Scientist: The target is signal peptidase I, and the binder is a nanobody of 118 residues.

Target sequence: MKNCLKTWTAMLAGAAALFAPTVLETTPLYVWNASDSVPIGLYRLRSADNLFVTELVAVQPPEPLAIFLDLNGYLPAGVPLLKRVLALPGQTVCRSGLTVSVDAIEMGEARDRDGRGRPLPKWQGCRVVGEGEFFVMNWQSVNSLDGRYFGFLPTSAVIGRAFPVWTWED

Starting design: QVQLVESGGGLVQPGGSLRLSCAASGFTFSEVDMNWYRQVPGQGLEWVTSIDDDGDTYYADSVKGRFTVSRDNPKSTVSLQMNSLKPEDTGVYYCMALSVGAGFWYHWGQGTQVTVSS

Modelled complex:
């Protein structure tokens, strides 16, 4: 009797685990990064209740941005952005020409063209990050398509905090 | 209400010319980047040319030297002069407005057919 119950419980638990992803909307537990703006490889996602500057996050681009990225071959639809938080509410982000700064500290430059010679989106001037917004920039990469081009993102677009599982660092 | 209406398409022989126009309304035209894309039969959308709010122009390699983009901000129009047309230029040409101001947005026009055939 007790062994039969343990077997039934294990079979039901196993069946539920197999079918749960098919009927539940779940955030991905893992993402693969194929771009070189951060180390290429596998990342694990955790919940991100309070963002902090420098952390790596996975972001579901808002639909207008997601479609634009897919159309131009920058990021396929349904694939999250993997970017670092650089500014949070109360901080000031500026772009003057190609130079991007946060709180008067120069963080890097944008490019005016992608690798195919196409113009990249641009913005100019200074703006304070509002509540419910944040700014992403992989400042160590000159080729990252990030807030230098598309501006601020809603914090509701964050699907998780990203941690490397195994990556290829050059 | 944002509206983009393309015109000027048609049938032309190889080596010929066409001038496309895109009339815009419902937004501050002078603050927006304007773009031309084309849909070639059997292929996806292809970027052709852009003109930004400062008037700087950008061209795909396949059209550079043959196409010229311009904008008339008082009339809220962007134009595409297409010279030395080739059969591979055949497609539906779309005007697209793009802005990163208060948020990232874009709008497409309805398209105009360009056919280059011998």
């Amino acid at each position: 009797m007790k062994n039969c119950l343990k077997t039934w419980t294990a079979m039901l638990a196993g069946a539920a685990a197999l079918f749960a992803p098919t009927v539940l909307e779940t955030t991905p537990l893992y993402v693969w990064n194929a771009s070189d703006s951060v180390p290429i490889g596998l990342y694990r996602l955790r919940s991100a209740d309070n963002l902090f500057v420098t952390e790596l996050v996975a972001v579901q681009p808002p639909e207008p941005l997601a479609i634009f990225l897919d159309l131009n071959g920058y990021l396929p639809a349904g694939v999250p952005l993997l970017k670092r938080v650089l500014a949070l509410p109360g901080q000031t982000v500026c772009r003057s020409g190609l130079t991007v700064s946060v709180d008067a500290i120069e963080m890097g430059e944008a490019r005016d063209r992608d690798g195919r010679g196409r113009p990249l989106p641009k913005w100019q001037g200074c703006r304070v990050v509002g509540e419910g917004e944040f700014f992403v920039m992989n400042w160590q990469s000159v080729n990252s398509l990030d807030g230098r081009y598309f501006g601020f993102l809603p914090t509701s677009a964050v699907i998780g905090r990203a941690f490397p599982v195994w990556t290829w660092e050059d | 209400q944002v509206q983009l209406v393309e015109s000027g398409g048609g049938l032309v022989q190889p080596g010929g010319s066409l001038r496309l126009s895109c009339a815009a309304s419902g937004f501050t035209f002078s603050e927006v980047d304007m773009n031309w894309y084309r849909q070639v039969p059997g292929q996806g959308l292809e970027w052709v040319t852009s003109i930004d709010d400062d008037g700087d122009t950008y061209y795909a390699d396949s059209v550079k030297g043959r196409f010229t983009v311009s904008r008339d901000n008082p009339k809220s129009t962007v134009s595409l002069q297409m010279n030395s047309l080739k059969p591979e230029d055949t497609g539906v040409y779309y005007c697209m407005a793009l802005s990163v101001g208060a948020g990232f947005w874009y709008h497409w026009g309805q398209g105009t057919q360009v056919t280059v055939s011998s």

How does this design sit on the target?

Colleague: The structures and binding outcomes here are all computed predictions, not measurements. Numbering runs sequentially along each chain, without an antibody scheme.

The binder's CDR3 loop lays Leu98, Val100, Phe104 and Tyr106 over a largely nonpolar target surface that includes Pro64, Leu65, Ile67, Phe68, Pro121, Trp123 and Phe150. In CDR2, Asp52, Asp53 and Asp54 form salt bridges with target Lys122, while Ser50 and Tyr58 meet target Pro119. From the framework, Tyr37, Leu45 and Trp108 gather around target Leu71, Tyr37 hydrogen-bonds to target Asn72, and Trp47 rests against target Arg118 and Pro119.

Scientist: Does changing binder Ser50 to Thr and Asp54 to Thr strengthen its hold on the target?

Colleague: No, predicted binding stays roughly where it was. Thr50 lies against target Pro119 as serine did. Thr54 gives up the salt bridge and only grazes target Lys122, perhaps at little cost because the neighboring aspartates remain. The starting design stays as the parent, the best design so far and the base for the next candidate.

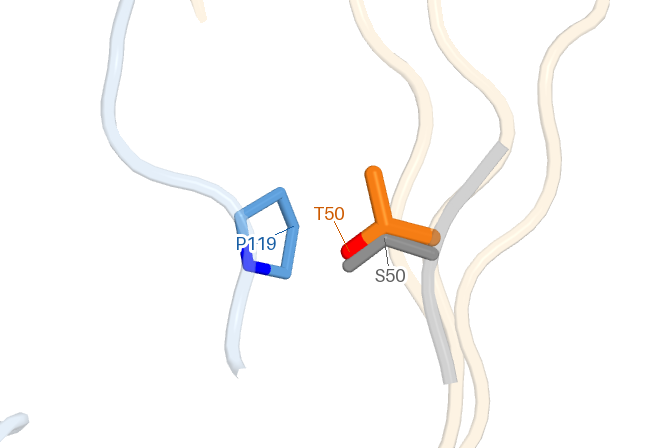
Ser50 to Thr is shown beside target Pro119, with the old side chain gray, the new one orange and the target blue. The close-ups each come from a single predicted structure, whose polar contacts are dashed; a bond that most other predictions lack is treated as absent in the text.

Scientist: Say whether Tyr58 to Glu with Tyr106 to Phe raises binding.

Colleague: It doesn't; it lowers predicted binding sharply. In the parent, Tyr58 touches target Arg113 and Pro119, and Tyr106 touches target Pro64 and Ile67. The candidate cannot be placed reliably on the target, so there are no new contacts to read, and this pair alone cannot show which substitution is responsible.

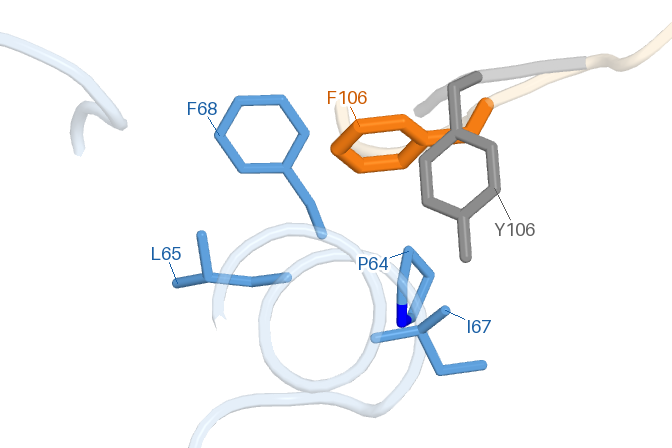
Tyr106 to Phe is laid onto the parent's pose, near target Pro64, Leu65, Ile67 and Phe68.

Scientist: Rate Leu98 to Trp: helps, hurts, or neutral?

Colleague: It hurts, by the prediction. Tryptophan reaches the same target residues as leucine, Phe68 and Pro121, while binder Val100 loses contact with target Pro121 and Lys122. The extra bulk may displace the loop without gaining a partner.

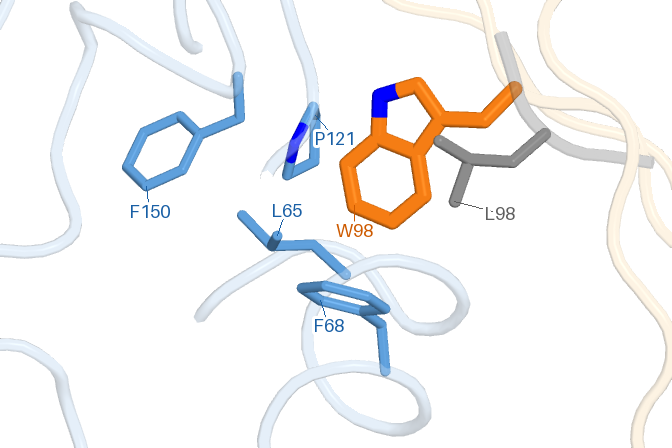
Leu98 to Trp is shown with target Leu65, Phe68, Pro121 and Phe150.

Scientist: Does Asp54 to Ser with Phe104 to Asp strengthen the hold?

Colleague: No, binding is predicted to be far weaker, and no dependable pose emerges. Serine cannot keep the salt bridge to target Lys122. Aspartate puts a charge where a ring nestled among target Pro64, Leu65, Phe68, Pro121 and Phe150. Burying a charge is generally costly, though the two effects aren't separated here.

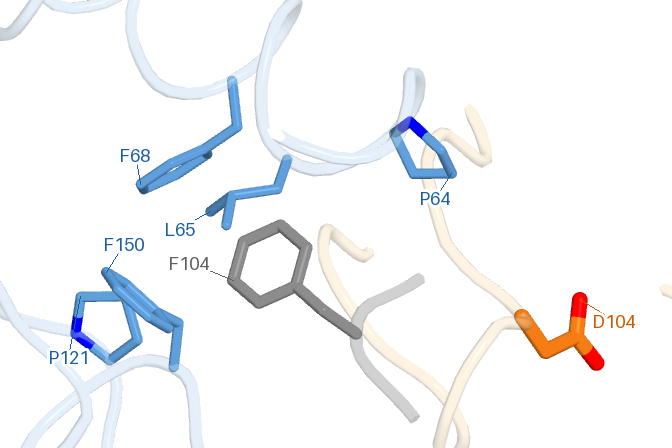
Phe104 to Asp is overlaid on the parent's pose, among target Pro64, Leu65, Phe68, Pro121 and Phe150.

Scientist: Say whether Tyr58 to His raises binding.

Colleague: It doesn't; computed binding falls. Histidine keeps the contacts with target Arg113 and Pro119 and even adds a hydrogen bond to that arginine, but binder Val100 comes away from target Pro121 and Lys122. The smaller ring may seat the binder differently, costing more than the new bond returns.

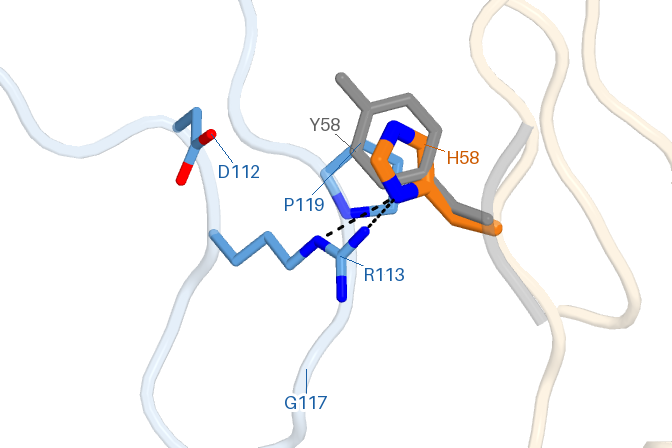
Tyr58 to His is shown with target Asp112, Arg113, Gly117 and Pro119.

Scientist: Rate Tyr106 to Phe on its own: helps, hurts, or neutral?

Colleague: It helps predicted binding, and this candidate becomes the parent. Without its hydroxyl, the ring keeps target Pro64 and Ile67 and also reaches Phe68, suggesting that this patch prefers a wholly nonpolar partner. That points to Tyr58 to Glu as the damaging half of the earlier pair.

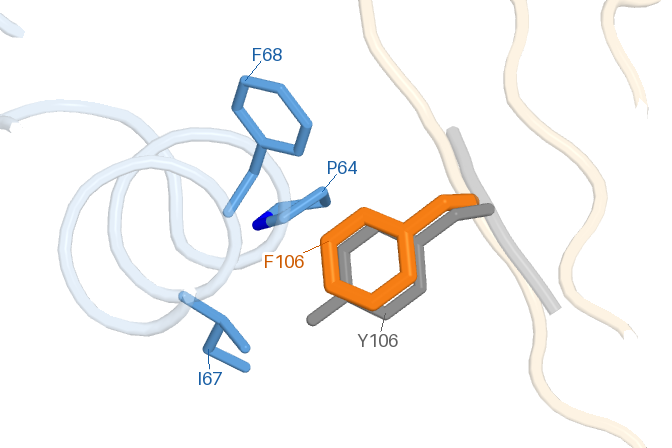
Tyr106 to Phe is shown against target Pro64, Ile67 and Phe68.

Scientist: Does Phe104 to Ala strengthen the new parent's hold?

Colleague: No, modelled binding gets much weaker, with no trustworthy pose. A methyl group presumably cannot fill the space the ring occupied between the target's helix around Phe68 and its Pro121 and Phe150.

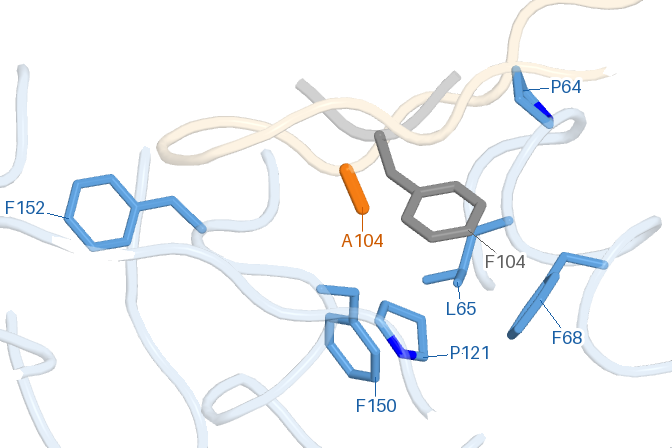
Phe104 to Ala is shown among target Pro64, Leu65, Phe68, Pro121, Phe150 and Phe152.

Scientist: Say whether Asp54 to Thr alone raises binding.

Colleague: It doesn't; predicted binding is flat, so the parent stays. The salt bridge to target Lys122 shrinks to a glancing contact. That bridge seems dispensable, plausibly because binder Asp52 and Asp53 already supply negative charge.

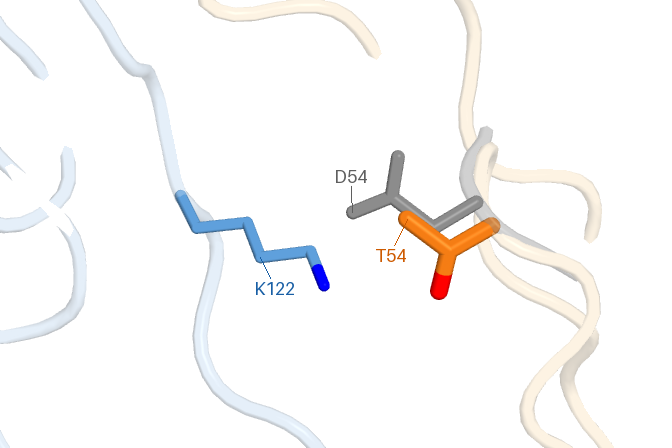
Asp54 to Thr is shown beside target Lys122.

Scientist: Rate Phe104 to Trp: helps, hurts, or neutral?

Colleague: It hurts badly in the prediction. Phenylalanine's fit against target Phe68, Phe150 and their neighbors gives way to an uncertain placement. With both alanine and tryptophan faring poorly, I infer that this pocket needs a particular size and shape as well as nonpolar character.

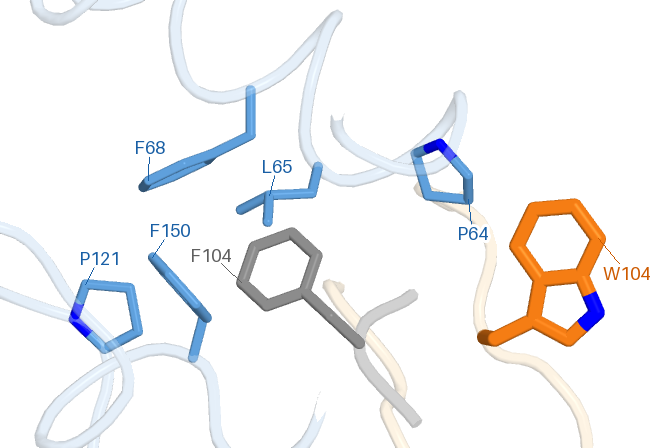
Phe104 to Trp is laid onto the parent's pose, among target Pro64, Leu65, Phe68, Pro121 and Phe150.

Scientist: Does Ser50 to Thr with Phe106 to Arg strengthen the hold?

Colleague: No, binding is expected to be far weaker. Thr50 firms up a marginal contact with target Pro119. Arg106 hydrogen-bonds to the backbone of target Pro64 and still meets Ile67, but the ring's packing against Pro64 and Phe68 is gone. Binder Val100 also loses target Lys122. Thr50 was tolerated in an earlier pair, so arginine is the likelier cause.

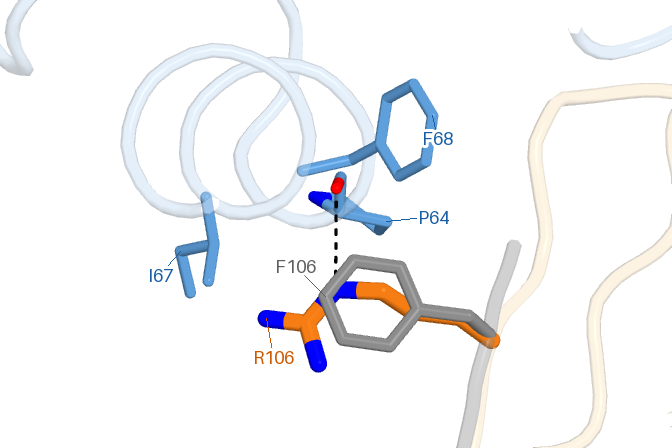
Phe106 to Arg is shown with target Pro64, Ile67 and Phe68.

Scientist: Say whether Asp56 to Asn with Phe106 to Met raises binding.

Colleague: It does, as predicted here, and both substitutions pass into the parent. Asp56 had no stable contact, whereas Asn56 brushes target Lys122. Met106 keeps target Ile67 and Phe68 but loses Pro64. The contacts don't explain the gain. Flexible methionine may suit the helix, or removing a charge from an acidic loop may help.

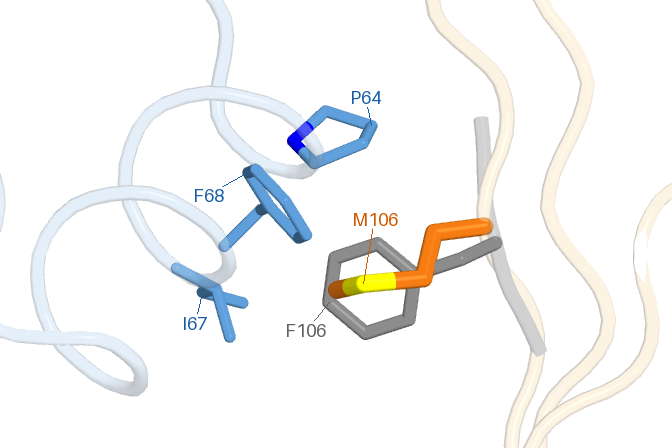
Phe106 to Met is shown beside target Pro64, Ile67 and Phe68.

Scientist: Rate Gly101 to Pro with Ala102 to Asp: helps, hurts, or neutral?

Colleague: Neutral for computed binding, so neither is kept. Pro101 skims target Trp123, where glycine made no lasting contact, and Asp102 loses alanine's faint contacts with target Arg127 and Glu133. Both side chains seem peripheral in this parent.

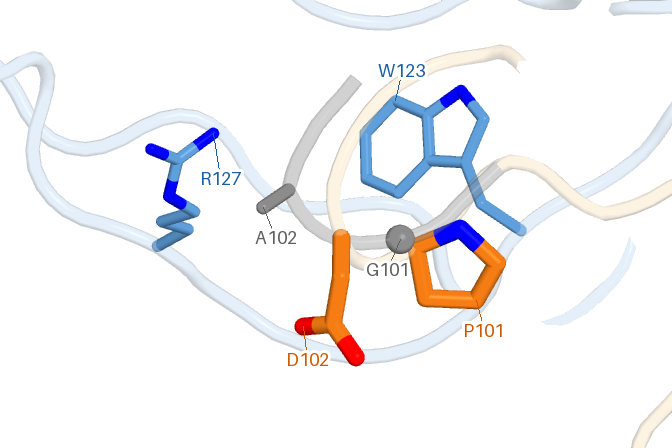
Gly101 to Pro and Ala102 to Asp are shown near target Trp123 and Arg127.

Scientist: Does Val32 to Ala with Ser99 to Gly strengthen the hold?

Colleague: Yes, it strengthens predicted binding, making this candidate the parent. Neither position has a steady target contact before or after. Elsewhere, binder Phe104 gains a backbone-to-backbone hydrogen bond with target Phe150, while binder Val100 loses target Lys122. Smaller residues may let CDR3 settle differently, but neither substitution can be credited alone.

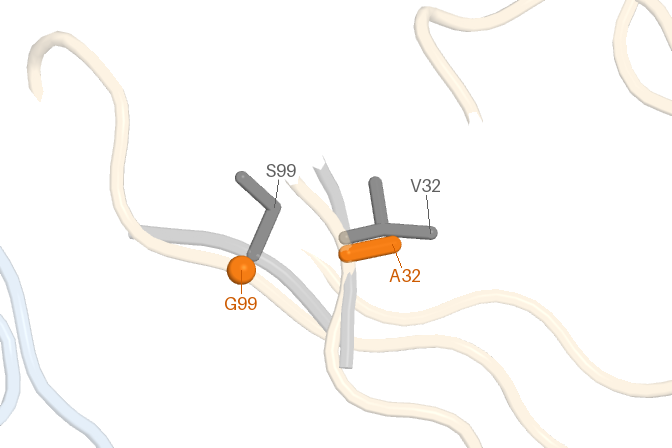
Val32 to Ala and Ser99 to Gly are shown with no target residue close enough to draw.

Scientist: Say whether Asp52 to Asn raises binding.

Colleague: It doesn't; modelled binding is level, and the parent keeps aspartate. Close contact and a salt bridge with target Lys122 give way to light touches on Lys122 and Pro119. Binder Tyr58 gains a hydrogen bond to target Asp112, which may offset the loss.

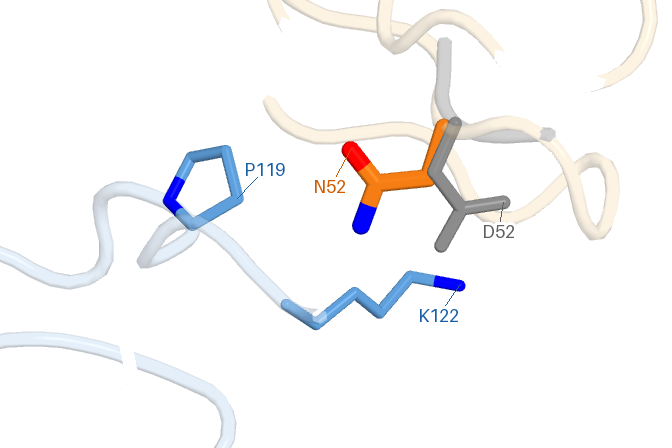
Asp52 to Asn is shown with target Pro119 and Lys122.

Scientist: Rate Asp33 to Trp with Val100 to Trp: helps, hurts, or neutral?

Colleague: It hurts predicted binding severely. Asp33 hardly reached target Pro121 and Lys122, whereas Trp33 lies along Pro119 through Lys122. Trp100 keeps valine's contacts with target Trp123 and Phe150, adds Pro121 and Lys122, and hydrogen-bonds with Arg127 and the backbone of Tyr149. However, binder Ser50 loses target Pro119, binder Asp53 loses its salt bridge, and binder Phe104 loses target Pro121. The large rings appear to win their contacts by disturbing the existing fit.

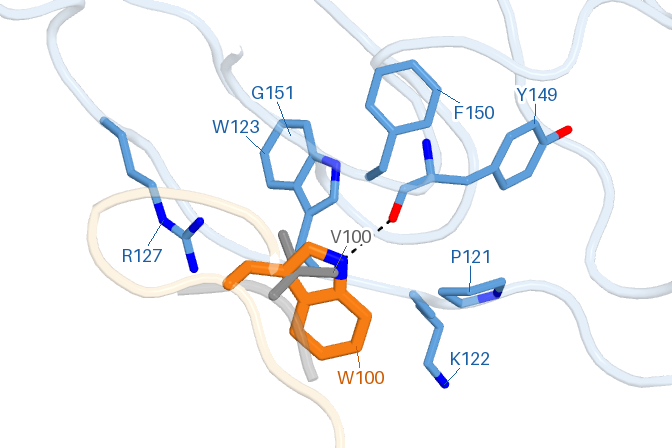
Val100 to Trp is shown with target residues including Pro121, Lys122, Trp123, Arg127, Tyr149 and Phe150.

Scientist: Does Asp33 to Asn with Met106 to Arg strengthen the hold?

Colleague: No, computed binding gets far weaker. Binder position 33 stays marginal, still grazing target Lys122 but no longer Pro121. In this parent Met106 covers target Pro64, Ile67 and Phe68; arginine keeps only the Ile67 packing, plus a hydrogen bond to the Pro64 backbone. The backbone bond from binder Phe104 to target Phe150 also disappears. A charge on this nonpolar patch is again the suspect, though it never appears alone.

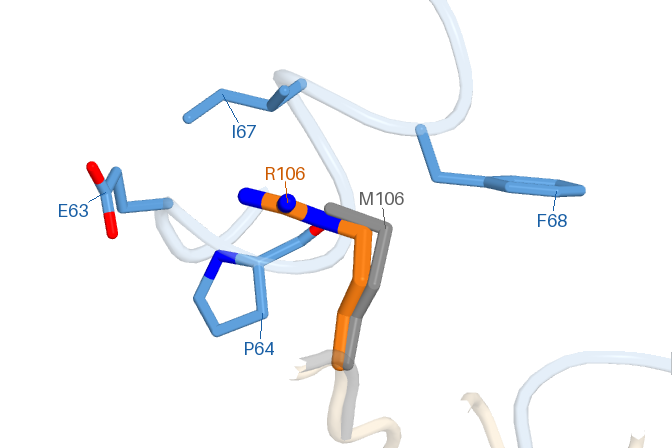
Met106 to Arg is shown with target Glu63, Pro64, Ile67 and Phe68.

Scientist: Which design comes out best overall?

Colleague: The one carrying Val32 to Ala, Asp56 to Asn, Ser99 to Gly and Tyr106 to Met, the last by way of Phe. It is predicted to bind far better than the start, with a confidently modelled interface.

Final design: QVQLVESGGGLVQPGGSLRLSCAASGFTFSEADMNWYRQVPGQGLEWVTSIDDDGNTYYADSVKGRFTVSRDNPKSTVSLQMNSLKPEDTGVYYCMALGVGAGFWMHWGQGTQVTVSS

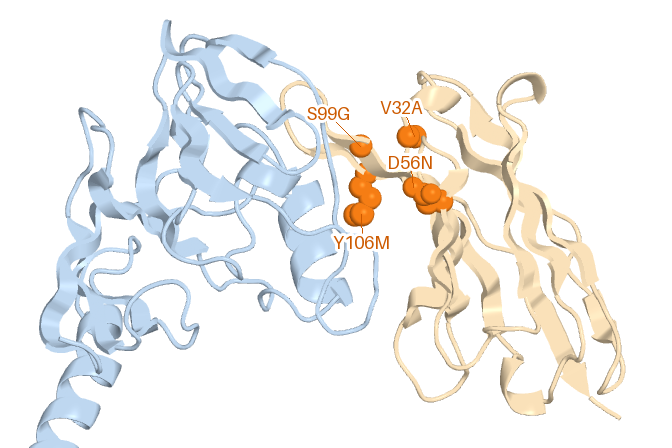
The whole final complex shows the target in pale blue and the binder in pale orange, with side chains that differ from the start as orange spheres.

Scientist: So what does this target want from a binder?

Colleague: The predictions favor well-fitted nonpolar side chains in CDR3, facing target Phe68, Pro121 and Phe150. That means Phe at binder position 104, Leu over Trp at 98, and Met or Phe at 106. They also favor small residues at 32 and 99, taken together. In the final model, the backbones of binder Ala102 and Phe104 hydrogen-bond to those of target Phe152 and Phe150, respectively.

In CDR2, they favor Tyr58 against target Arg113 and Pro119. Aspartates face target Lys122, although binder position 52 or 54 can individually lose its charge at little predicted cost. The framework contacts around target Leu71 and Pro119 are still present at the end, but no candidate varies them.

The predictions disfavor shrinking, enlarging or charging binder Phe104, putting His or Glu at 58 or Arg at 106, and pairing tryptophans at 33 and 100. They reward a preserved nonpolar fit more reliably than added bulk or an extra side-chain hydrogen bond.